Reading a two-helix minibinder against a Trm112 family protein, one edit at a time

The target is a Trm112 family protein from a Verrucomicrobiae bacterium, and the binder is a 64-residue minibinder. Structures and binding effects alike are computed by a prediction model, and no experiment has confirmed them.

Target sequence: MSDVPLPHPEPELLAILRCPETGQPLSLADPARFEALRGLFPADPGEGGEIQGALIREDGRRAYPIRNGFPILLIDAAAKVDMDSTQPC

Starting binder sequence: SPRKKRIVRMLIRMFRILIKRAKSKAQLKRRIKNARALYRNVLYNMGEPPSEKEVDEFIEIVLQ

A model of the two together, with the target as the first chain:
């Protein structure tokens, strides 16, 4: 007997997730960071749903979208955040 | 474990809904791929790493 689906991921679930590429911690992007990331996610022809949030990797170089109330932890769904390297020259 | 059982039940419920609502074969395939990835990710990080058999069983349950 199914109830209404979760409108967005449970905090306990989000705290468990790690980047599938590097194993680094992920955290929910705050609103300002999410707005900056929104346009960077690759098109996903299999998922037409609105991006509702993002999980940003600890180093800030990858973000994973939250669509349809659930995180997508596929490497090919990730935004590549082009930040300056940590070695400014 | 009670925490693992609760989390897995949550994942099953969520992915059954998402998979049932898929509107194309591409979307269905994508959601199954994500379900597999999420299950592995969560259980590995909880310290209860799943075998490949457990992953396959999870997907079978989700597809029912």
């Amino acid at each position: 007997m199914s109830d209404v689906p979760l409108p967005h991921p449970e905090p306990e679930l989000l705290a468990i997730l790690r980047c599938p590429e590097t194993g680094q911690p992920l955290s929910l992007a705050d609103p300002a960071r999410f707005e900056a990331l929104r346009g960077l996610f690759p098109a996903d022809p299999g998922e037409g749903g609105e991006i509702q949030g993002a999980l940003i990797r600890e180093d800030g170089r990858r973000a994973y979208p939250i669509r349809n109330g659930f995180p997508i932890l596929l490497i090919d769904a990730a935004a590549k955040v082009d930040m300056d390297s940590t070695q400014p020259c | 474990s009670p925490r693992k059982k609760r989390i897995v039940r949550m994942l099953i419920r969520m992915f059954r809904i998402l998979i049932k609502r898929a509107k194309s074969k591409a979307q269905l395939k994508r959601r199954i791929k994500n379900a597999r990835a999420l299950y592995r990710n969560v259980l590995y990080n909880m310290g209860e790493p799943p075998s490949e058999k457990e992953v396959d069983e999870f997907i079978e349950i989700v597809l029912q």

Start with the site. The target offers a greasy surface built from L13, I16, L17 and the loop F70 to L74. Around it sit acidic residues: E10 and E12 on one side, D44, E47 and D76 on another. The binder lays two helices across this. In helix 1, R3 and R6 form salt bridges with target E12, while M14, F15 and L18 pack on target F70. In helix 2, R30 pairs with target D44 and D76, R31 pairs with target E47, and L38 packs on L17, F70 and L73. The side chains of N34, N41 and N45 hydrogen-bond to the target's backbone. Each design below is compared with the baseline, meaning the best design so far.

Begin at the start of helix 2, where binder A26 makes only slight contact with target G46. True or false: A26R strengthens binding to the target. True; binding is predicted to improve, and R26 joins the baseline. The new side chain hydrogen-bonds to the backbone of target P45 and packs on G46. A likely reason is that a long, polar side chain can reach a loop that alanine cannot.

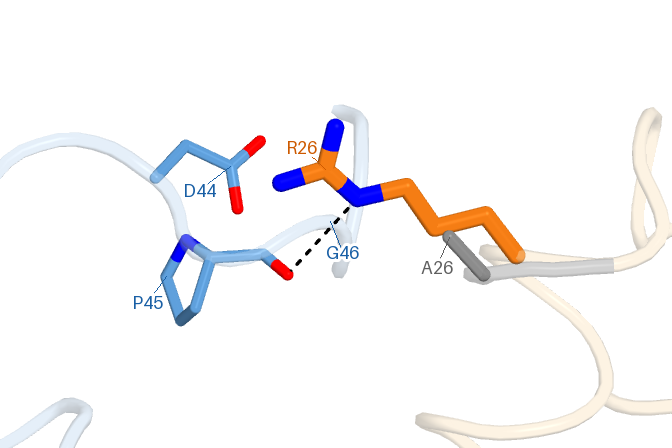
Close-up of A26R with target residues D44, P45 and G46; the old side chain is gray, the new one orange and the target blue. These views use one predicted model apiece and draw its polar contacts as dashes; a bond that most other predictions lack is treated as absent in the text.

Now move to helix 1, where L18 packs on target P7 and F70. Does L18F make the association less stable? Yes, the model expects a less stable complex, so L18 stays. F18 keeps F70 and gains I72, but contact with P7 is gone. Since one greasy contact replaces another, the contacts alone don't settle the matter; the larger ring may simply fit less well.

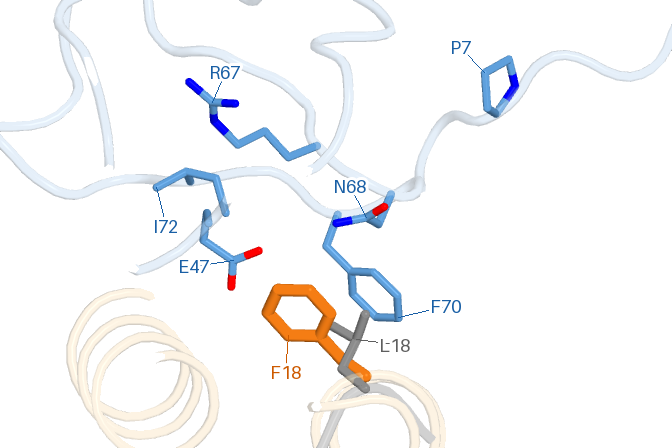
Close-up of L18F with target residues P7, E47, R67, N68, F70 and I72.

What if that edit has company? Take L18F + K20R + N34A. L18 touches P7 and F70, K20 touches nothing steadily, and N34 hydrogen-bonds to the backbone of target P71 and L73 while packing on I72 and L74. Is this an upgrade over the baseline? No, it's a predicted sideways move, and the baseline stands. F18 again sits on F70 and I72, R20 still finds no steady partner, and A34 keeps only I72. L18F alone looked worse on this same baseline, so the other two edits together seem to offset its cost, though nothing here separates them.

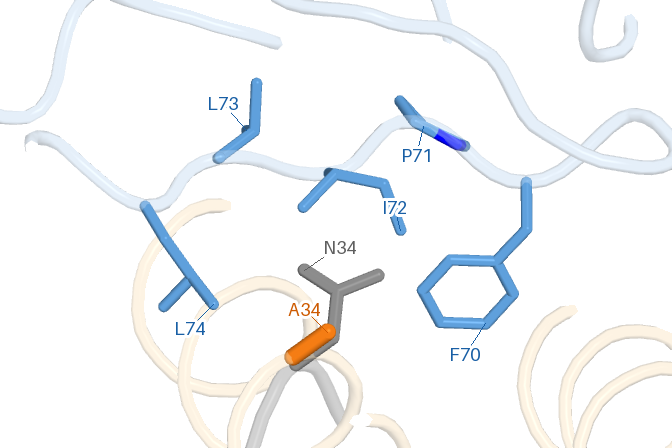
Close-up of N34A, from the design that also carries L18F and K20R, with target residues F70, P71, I72, L73 and L74.

Further up helix 1, M10 packs on target E10 and L13. Is the M10Y design worth synthesizing if the goal is tighter binding? Likely yes: predicted binding improves, and Y10 joins R26 in the baseline. Y10 keeps both neighbors, adds packing on F70, and hydrogen-bonds to the backbone of E10. Tyrosine plausibly helps because it pairs an aromatic ring with a polar hydroxyl, suiting a spot that is part greasy and part polar.

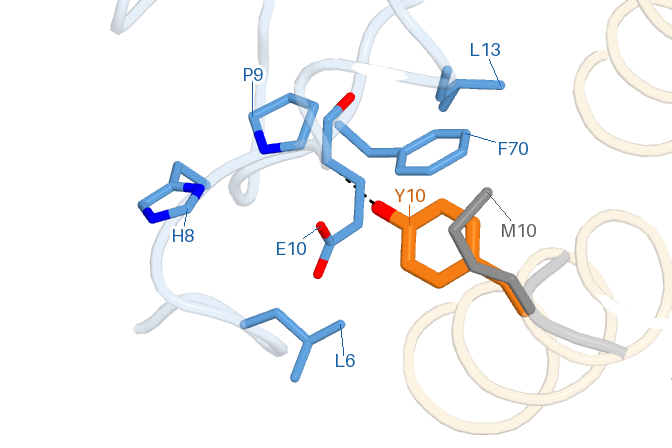
Close-up of M10Y with target residues L6, H8, P9, E10, L13 and F70.

Return to N34, whose side chain still hydrogen-bonds to the backbone of P71 and L73 and packs on I72 and L74. Is N34A, on its own, predicted to strengthen or weaken binding? To weaken it, and by a large margin, so N34 stays. A34 retains only its contact with I72. Losing two hydrogen bonds is a reasonable explanation in this setting, though Y10 also loses F70 and R26 loses its bond to the P45 backbone.

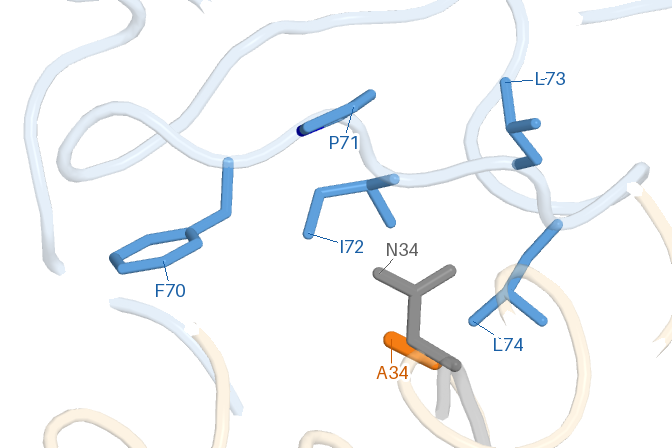
Close-up of N34A with target residues F70, P71, I72, L73 and L74.

Next come three changes along helix 1: Y10M + F15A + L18F. Y10 holds the E10 backbone and packs on E10, L13 and F70; F15 and L18 both pack on F70. Would this trio disrupt binding? No, predicted binding looks undisturbed, and the baseline is kept. M10 keeps E10 and L13 without the hydrogen bond, A15 scarcely reaches F70, and F18 spreads over R67, F70 and I72. One aromatic ring may be standing in for another at F70, but the edits cannot be credited or blamed separately.

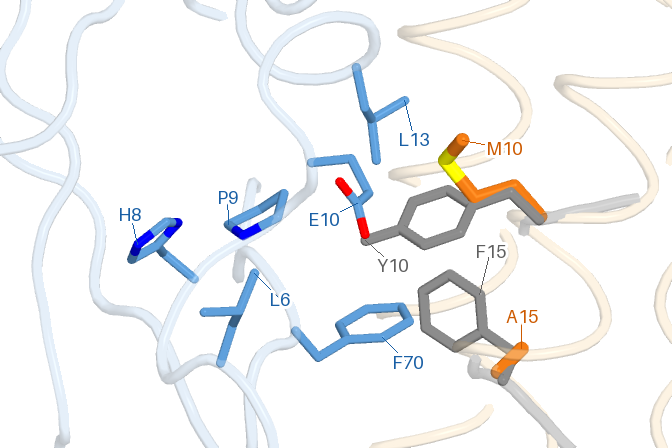
Close-up of Y10M and F15A, from the design that also carries L18F, with target residues L6, H8, P9, E10, L13 and F70.

K33 in helix 2 packs on target L74, with the acidic D76 close by. True or false: K33E strengthens binding. False; predicted binding is essentially unchanged, and K33 remains. E33 packs on L74 just as lysine did. With no salt bridge from K33 in this baseline, reversing the charge probably gives up little.

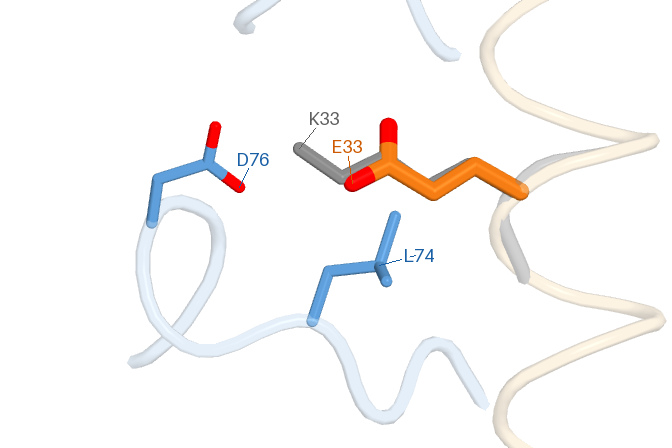
Close-up of K33E with target residues L74 and D76.

Farther along helix 2, V42 packs on target I16. Does V42M make the association less stable? Yes, by prediction it does, and V42 stays. M42 actually touches more of the target, adding L13 and L17 to I16. Yet Y10 loses its hydrogen bond to the E10 backbone, so the bulkier side chain may disturb the fit elsewhere.

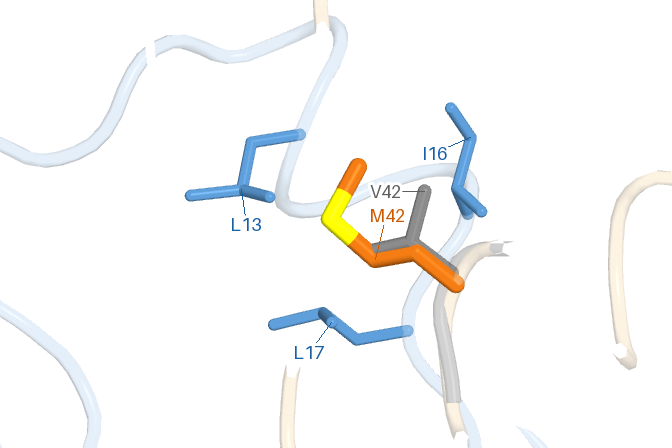
Close-up of V42M with target residues L13, I16 and L17.

L18 now packs on F70 in a baseline that carries Y10. Is L18F alone an upgrade here? No, it's a large predicted downgrade, and leucine is retained. F18 packs on F70 and I72, but Y10 loses F70 and R30 loses its salt bridge with E47. Perhaps the larger ring crowds its surroundings. In the earlier trio, then, Y10M and F15A together appear to have made up for L18F.

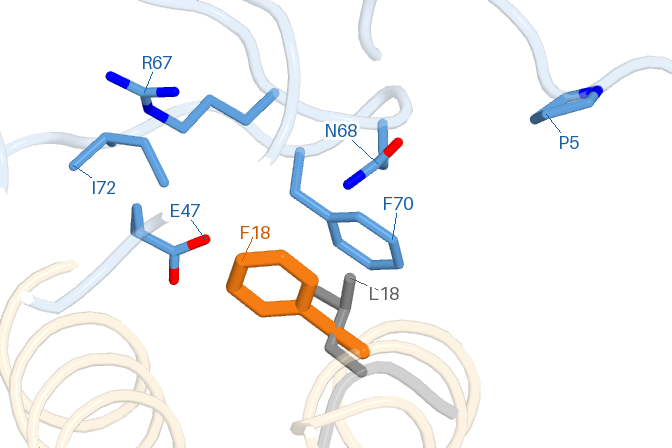
Close-up of L18F with target residues P5, E47, R67, N68, F70 and I72.

Back to R26, which hydrogen-bonds to the P45 backbone and packs on G46. Is R26M worth synthesizing for tighter binding? No, it probably binds worse by this prediction, so R26 stays. M26 only grazes G46. Methionine is long too, but it lacks arginine's charge and hydrogen-bonding groups, which is the likely cost. R30 also trades its salt bridge with E47 for one with D44.

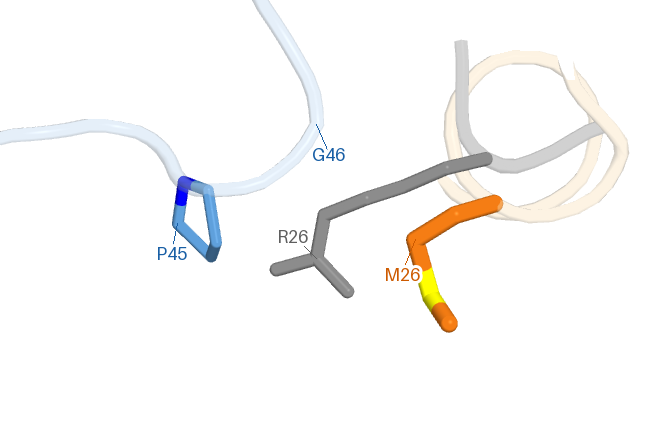
Close-up of R26M with target residues P45 and G46.

If phenylalanine is too much at position 18, what about less? L18 packs on F70. Is L18V predicted to strengthen or weaken binding? To weaken it, and the baseline is unchanged. V18 still packs on F70, while Y10 no longer does. Valine is smaller and may fill the space less completely, though the contact at position 18 itself looks much the same.

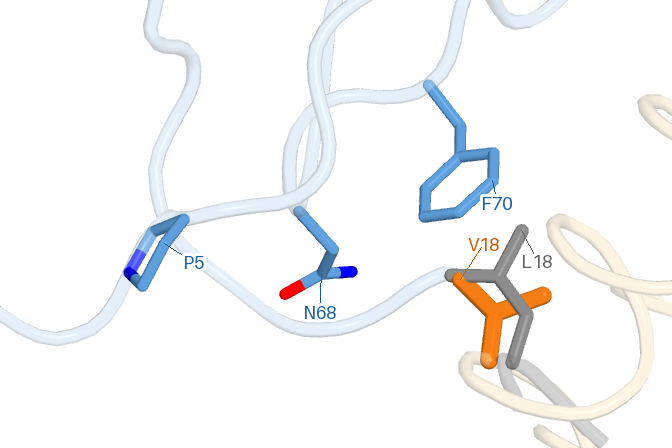
Close-up of L18V with target residues P5, N68 and F70.

R31 in helix 2 hydrogen-bonds to the backbone of target E47. Would R31A disrupt binding? Yes, predicted binding is disrupted, and R31 stays. A31 has no steady contact with the target. New contacts do appear, including a salt bridge from K33 to D76, but they don't seem to compensate for a lost polar anchor beside an acidic residue.

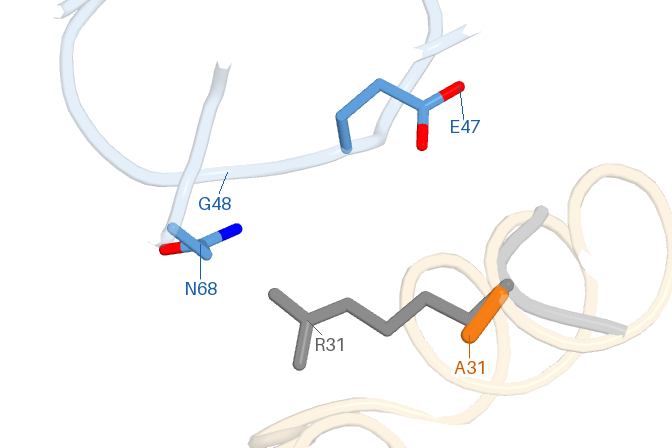
Close-up of R31A with target residues E47, G48 and N68.

Position 26 can also be taken back to where it began. R26 still bonds to the P45 backbone and packs on G46. True or false: R26A strengthens binding. False; binding is predicted to get weaker, and R26 is kept. A26 hardly meets G46, and R30 shifts toward D44. Alanine is both short and nonpolar, so it cannot replace what arginine does here.

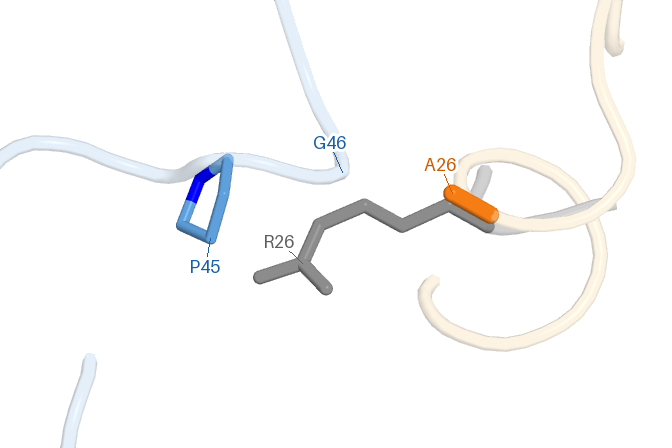
Close-up of R26A with target residues P45 and G46.

Now consider F15A + I17N + N34A. F15 packs on F70, I17 has no steady contact, and N34 has its hydrogen bonds to P71 and L73 plus packing on I72 and L74. Does this combination make the association less stable? No, the prediction is a more stable one, and all three edits enter the baseline. N17 hydrogen-bonds to the backbone of target N68, A15 scarcely touches F70, and A34 packs on I72. N34A alone looked much worse on the same baseline, so F15A and I17N together must more than offset it in the model. The new bond from N17 is one plausible contributor, but neither edit was isolated.

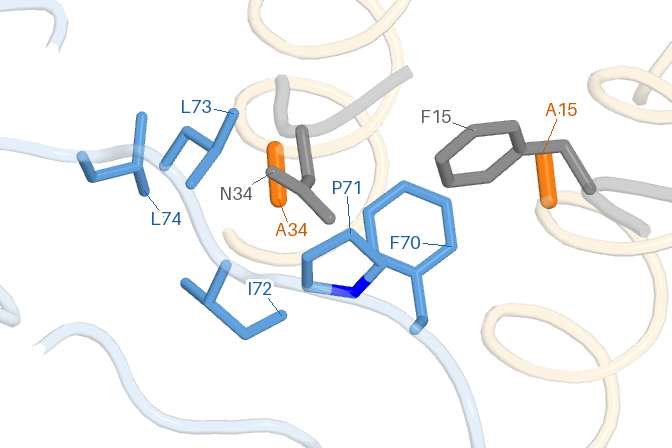
Close-up of N34A and F15A, from the design that also carries I17N, with target residues F70, P71, I72, L73 and L74.

From this baseline, try I7V + L18N + A34N. I7 packs on target E12, L18 on R67 and F70, and A34 on I72. Is it an upgrade? No, it's a large predicted downgrade, and none of the three is carried forward. V7 makes only passing contact with E12 and I16, and N18 keeps F70 but not R67. N34 packs on F70, I72 and L74 without recovering its old backbone hydrogen bonds. A polar residue at 18 suits a greasy neighbor poorly, though the blame cannot be divided among the edits.

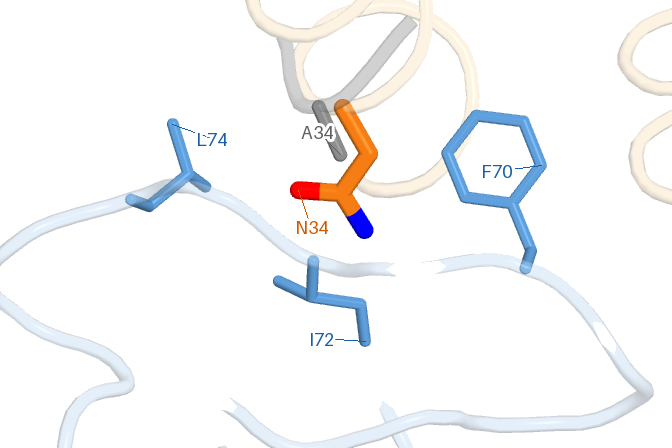
Close-up of A34N, from the design that also carries I7V and L18N, with target residues F70, I72 and L74.

Near the beginning of helix 1, R3 forms a salt bridge with E12. Is R3M worth synthesizing for tighter binding? Probably not; predicted binding looks unchanged, and R3 stays. M3 barely meets E12. R6 also pairs with E12, which may be why losing one of the two charges shows no clear effect.

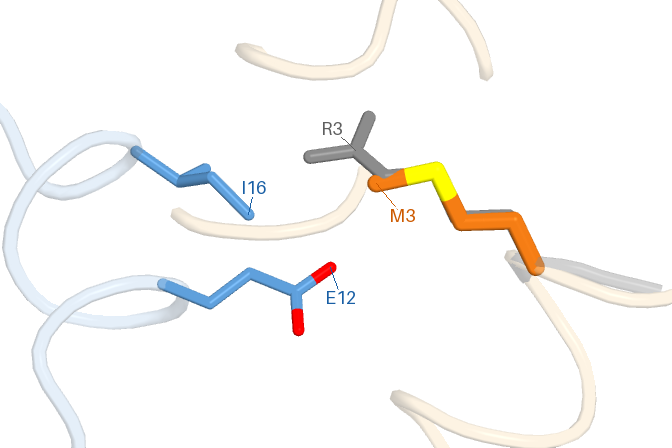
Close-up of R3M with target residues E12 and I16.

So test the partner: R6 forms its own salt bridge with E12. Is R6H predicted to strengthen or weaken binding? Neither; it stays about the same, and R6 is kept. H6 makes only light contact with E12. The same reading applies in reverse, since R3 is still there to answer the acid.

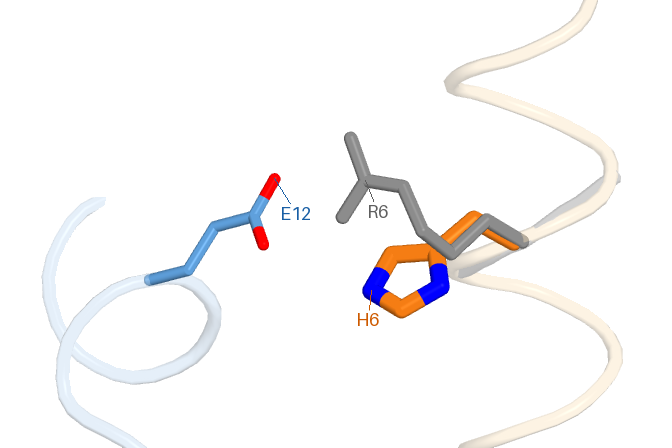
Close-up of R6H with target residue E12.

V42 now packs on L13 and I16. Would V42A disrupt binding? No, predicted binding looks undisturbed, and valine remains. A42 only brushes L13, I16 and L17, and N45 loses its hydrogen bond to the I16 backbone. I7 picks up I16 and L38 picks up L17, which may balance the loss.

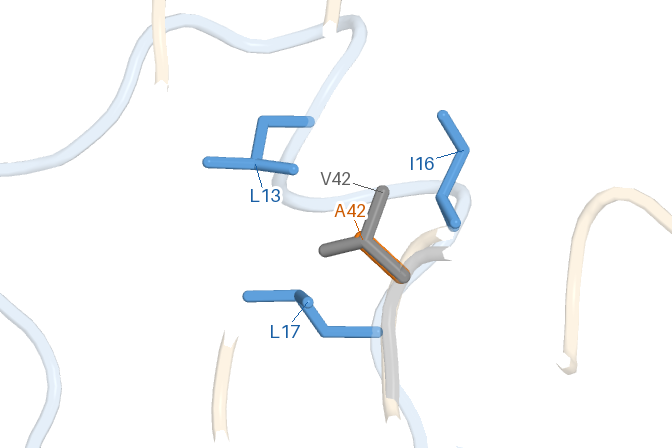
Close-up of V42A with target residues L13, I16 and L17.

Finally, N17 hydrogen-bonds to the backbone of N68. True or false: N17Y strengthens binding. False; predicted binding is essentially unchanged, and N17 stays. Y17 packs on P5 and N68, while R21 loses its contact with N68. Aromatic packing may be roughly making up for the lost hydrogen bond.

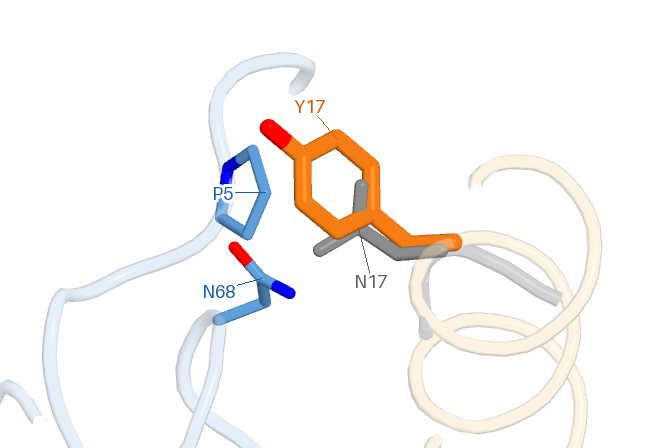
Close-up of N17Y with target residues P5 and N68.

The best design overall is therefore the one carrying M10Y + F15A + I17N + A26R + N34A relative to the start. It is predicted to bind far better than the starting design.

Best binder sequence: SPRKKRIVRYLIRMARNLIKRAKSKRQLKRRIKAARALYRNVLYNMGEPPSEKEVDEFIEIVLQ

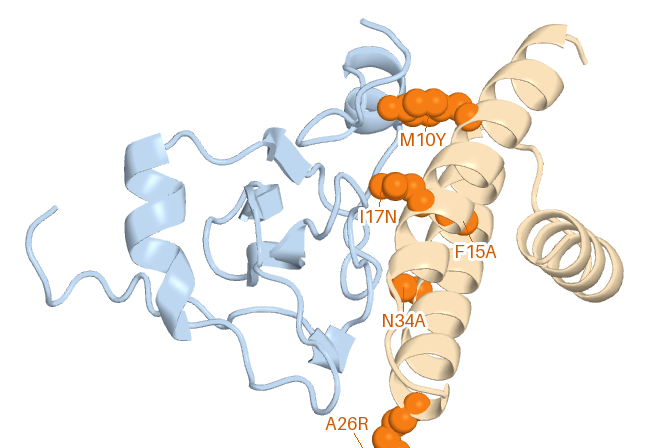
The whole final complex, with the target pale blue, the binder pale orange and the side chains that differ from the start shown as orange spheres.

What does this target want from a binder? The predictions favor a leucine at position 18, facing F70: phenylalanine and valine each look worse alone, and asparagine belonged to a much weaker combination. Phenylalanine was tolerated only alongside other edits. At position 26 they favor arginine, whose reach and polarity suit the P45–G46 loop better than methionine or alanine. R31 beside E47 also appears to matter. Tyrosine at position 10 is favored for meeting E10, L13 and F70 together, although a combination that reversed it held steady.

Other positions are more forgiving. R3 and R6 can each be replaced singly, but losing both was never tested. K33 tolerates a change of charge. Position 42 accepts alanine, while methionine looks worse, so added bulk there is a risk. Asparagine and tyrosine perform alike at position 17, and the benefit of placing asparagine there is unproven on its own.

Position 34 depends on its surroundings. Removing asparagine alone looks very costly, yet alanine sits in the best design beside F15A and I17N. The predictions favor testing such positions again whenever their neighbors change, and avoiding the assumption that more contacts mean better binding: F18 and M42 both gained contacts and still looked worse.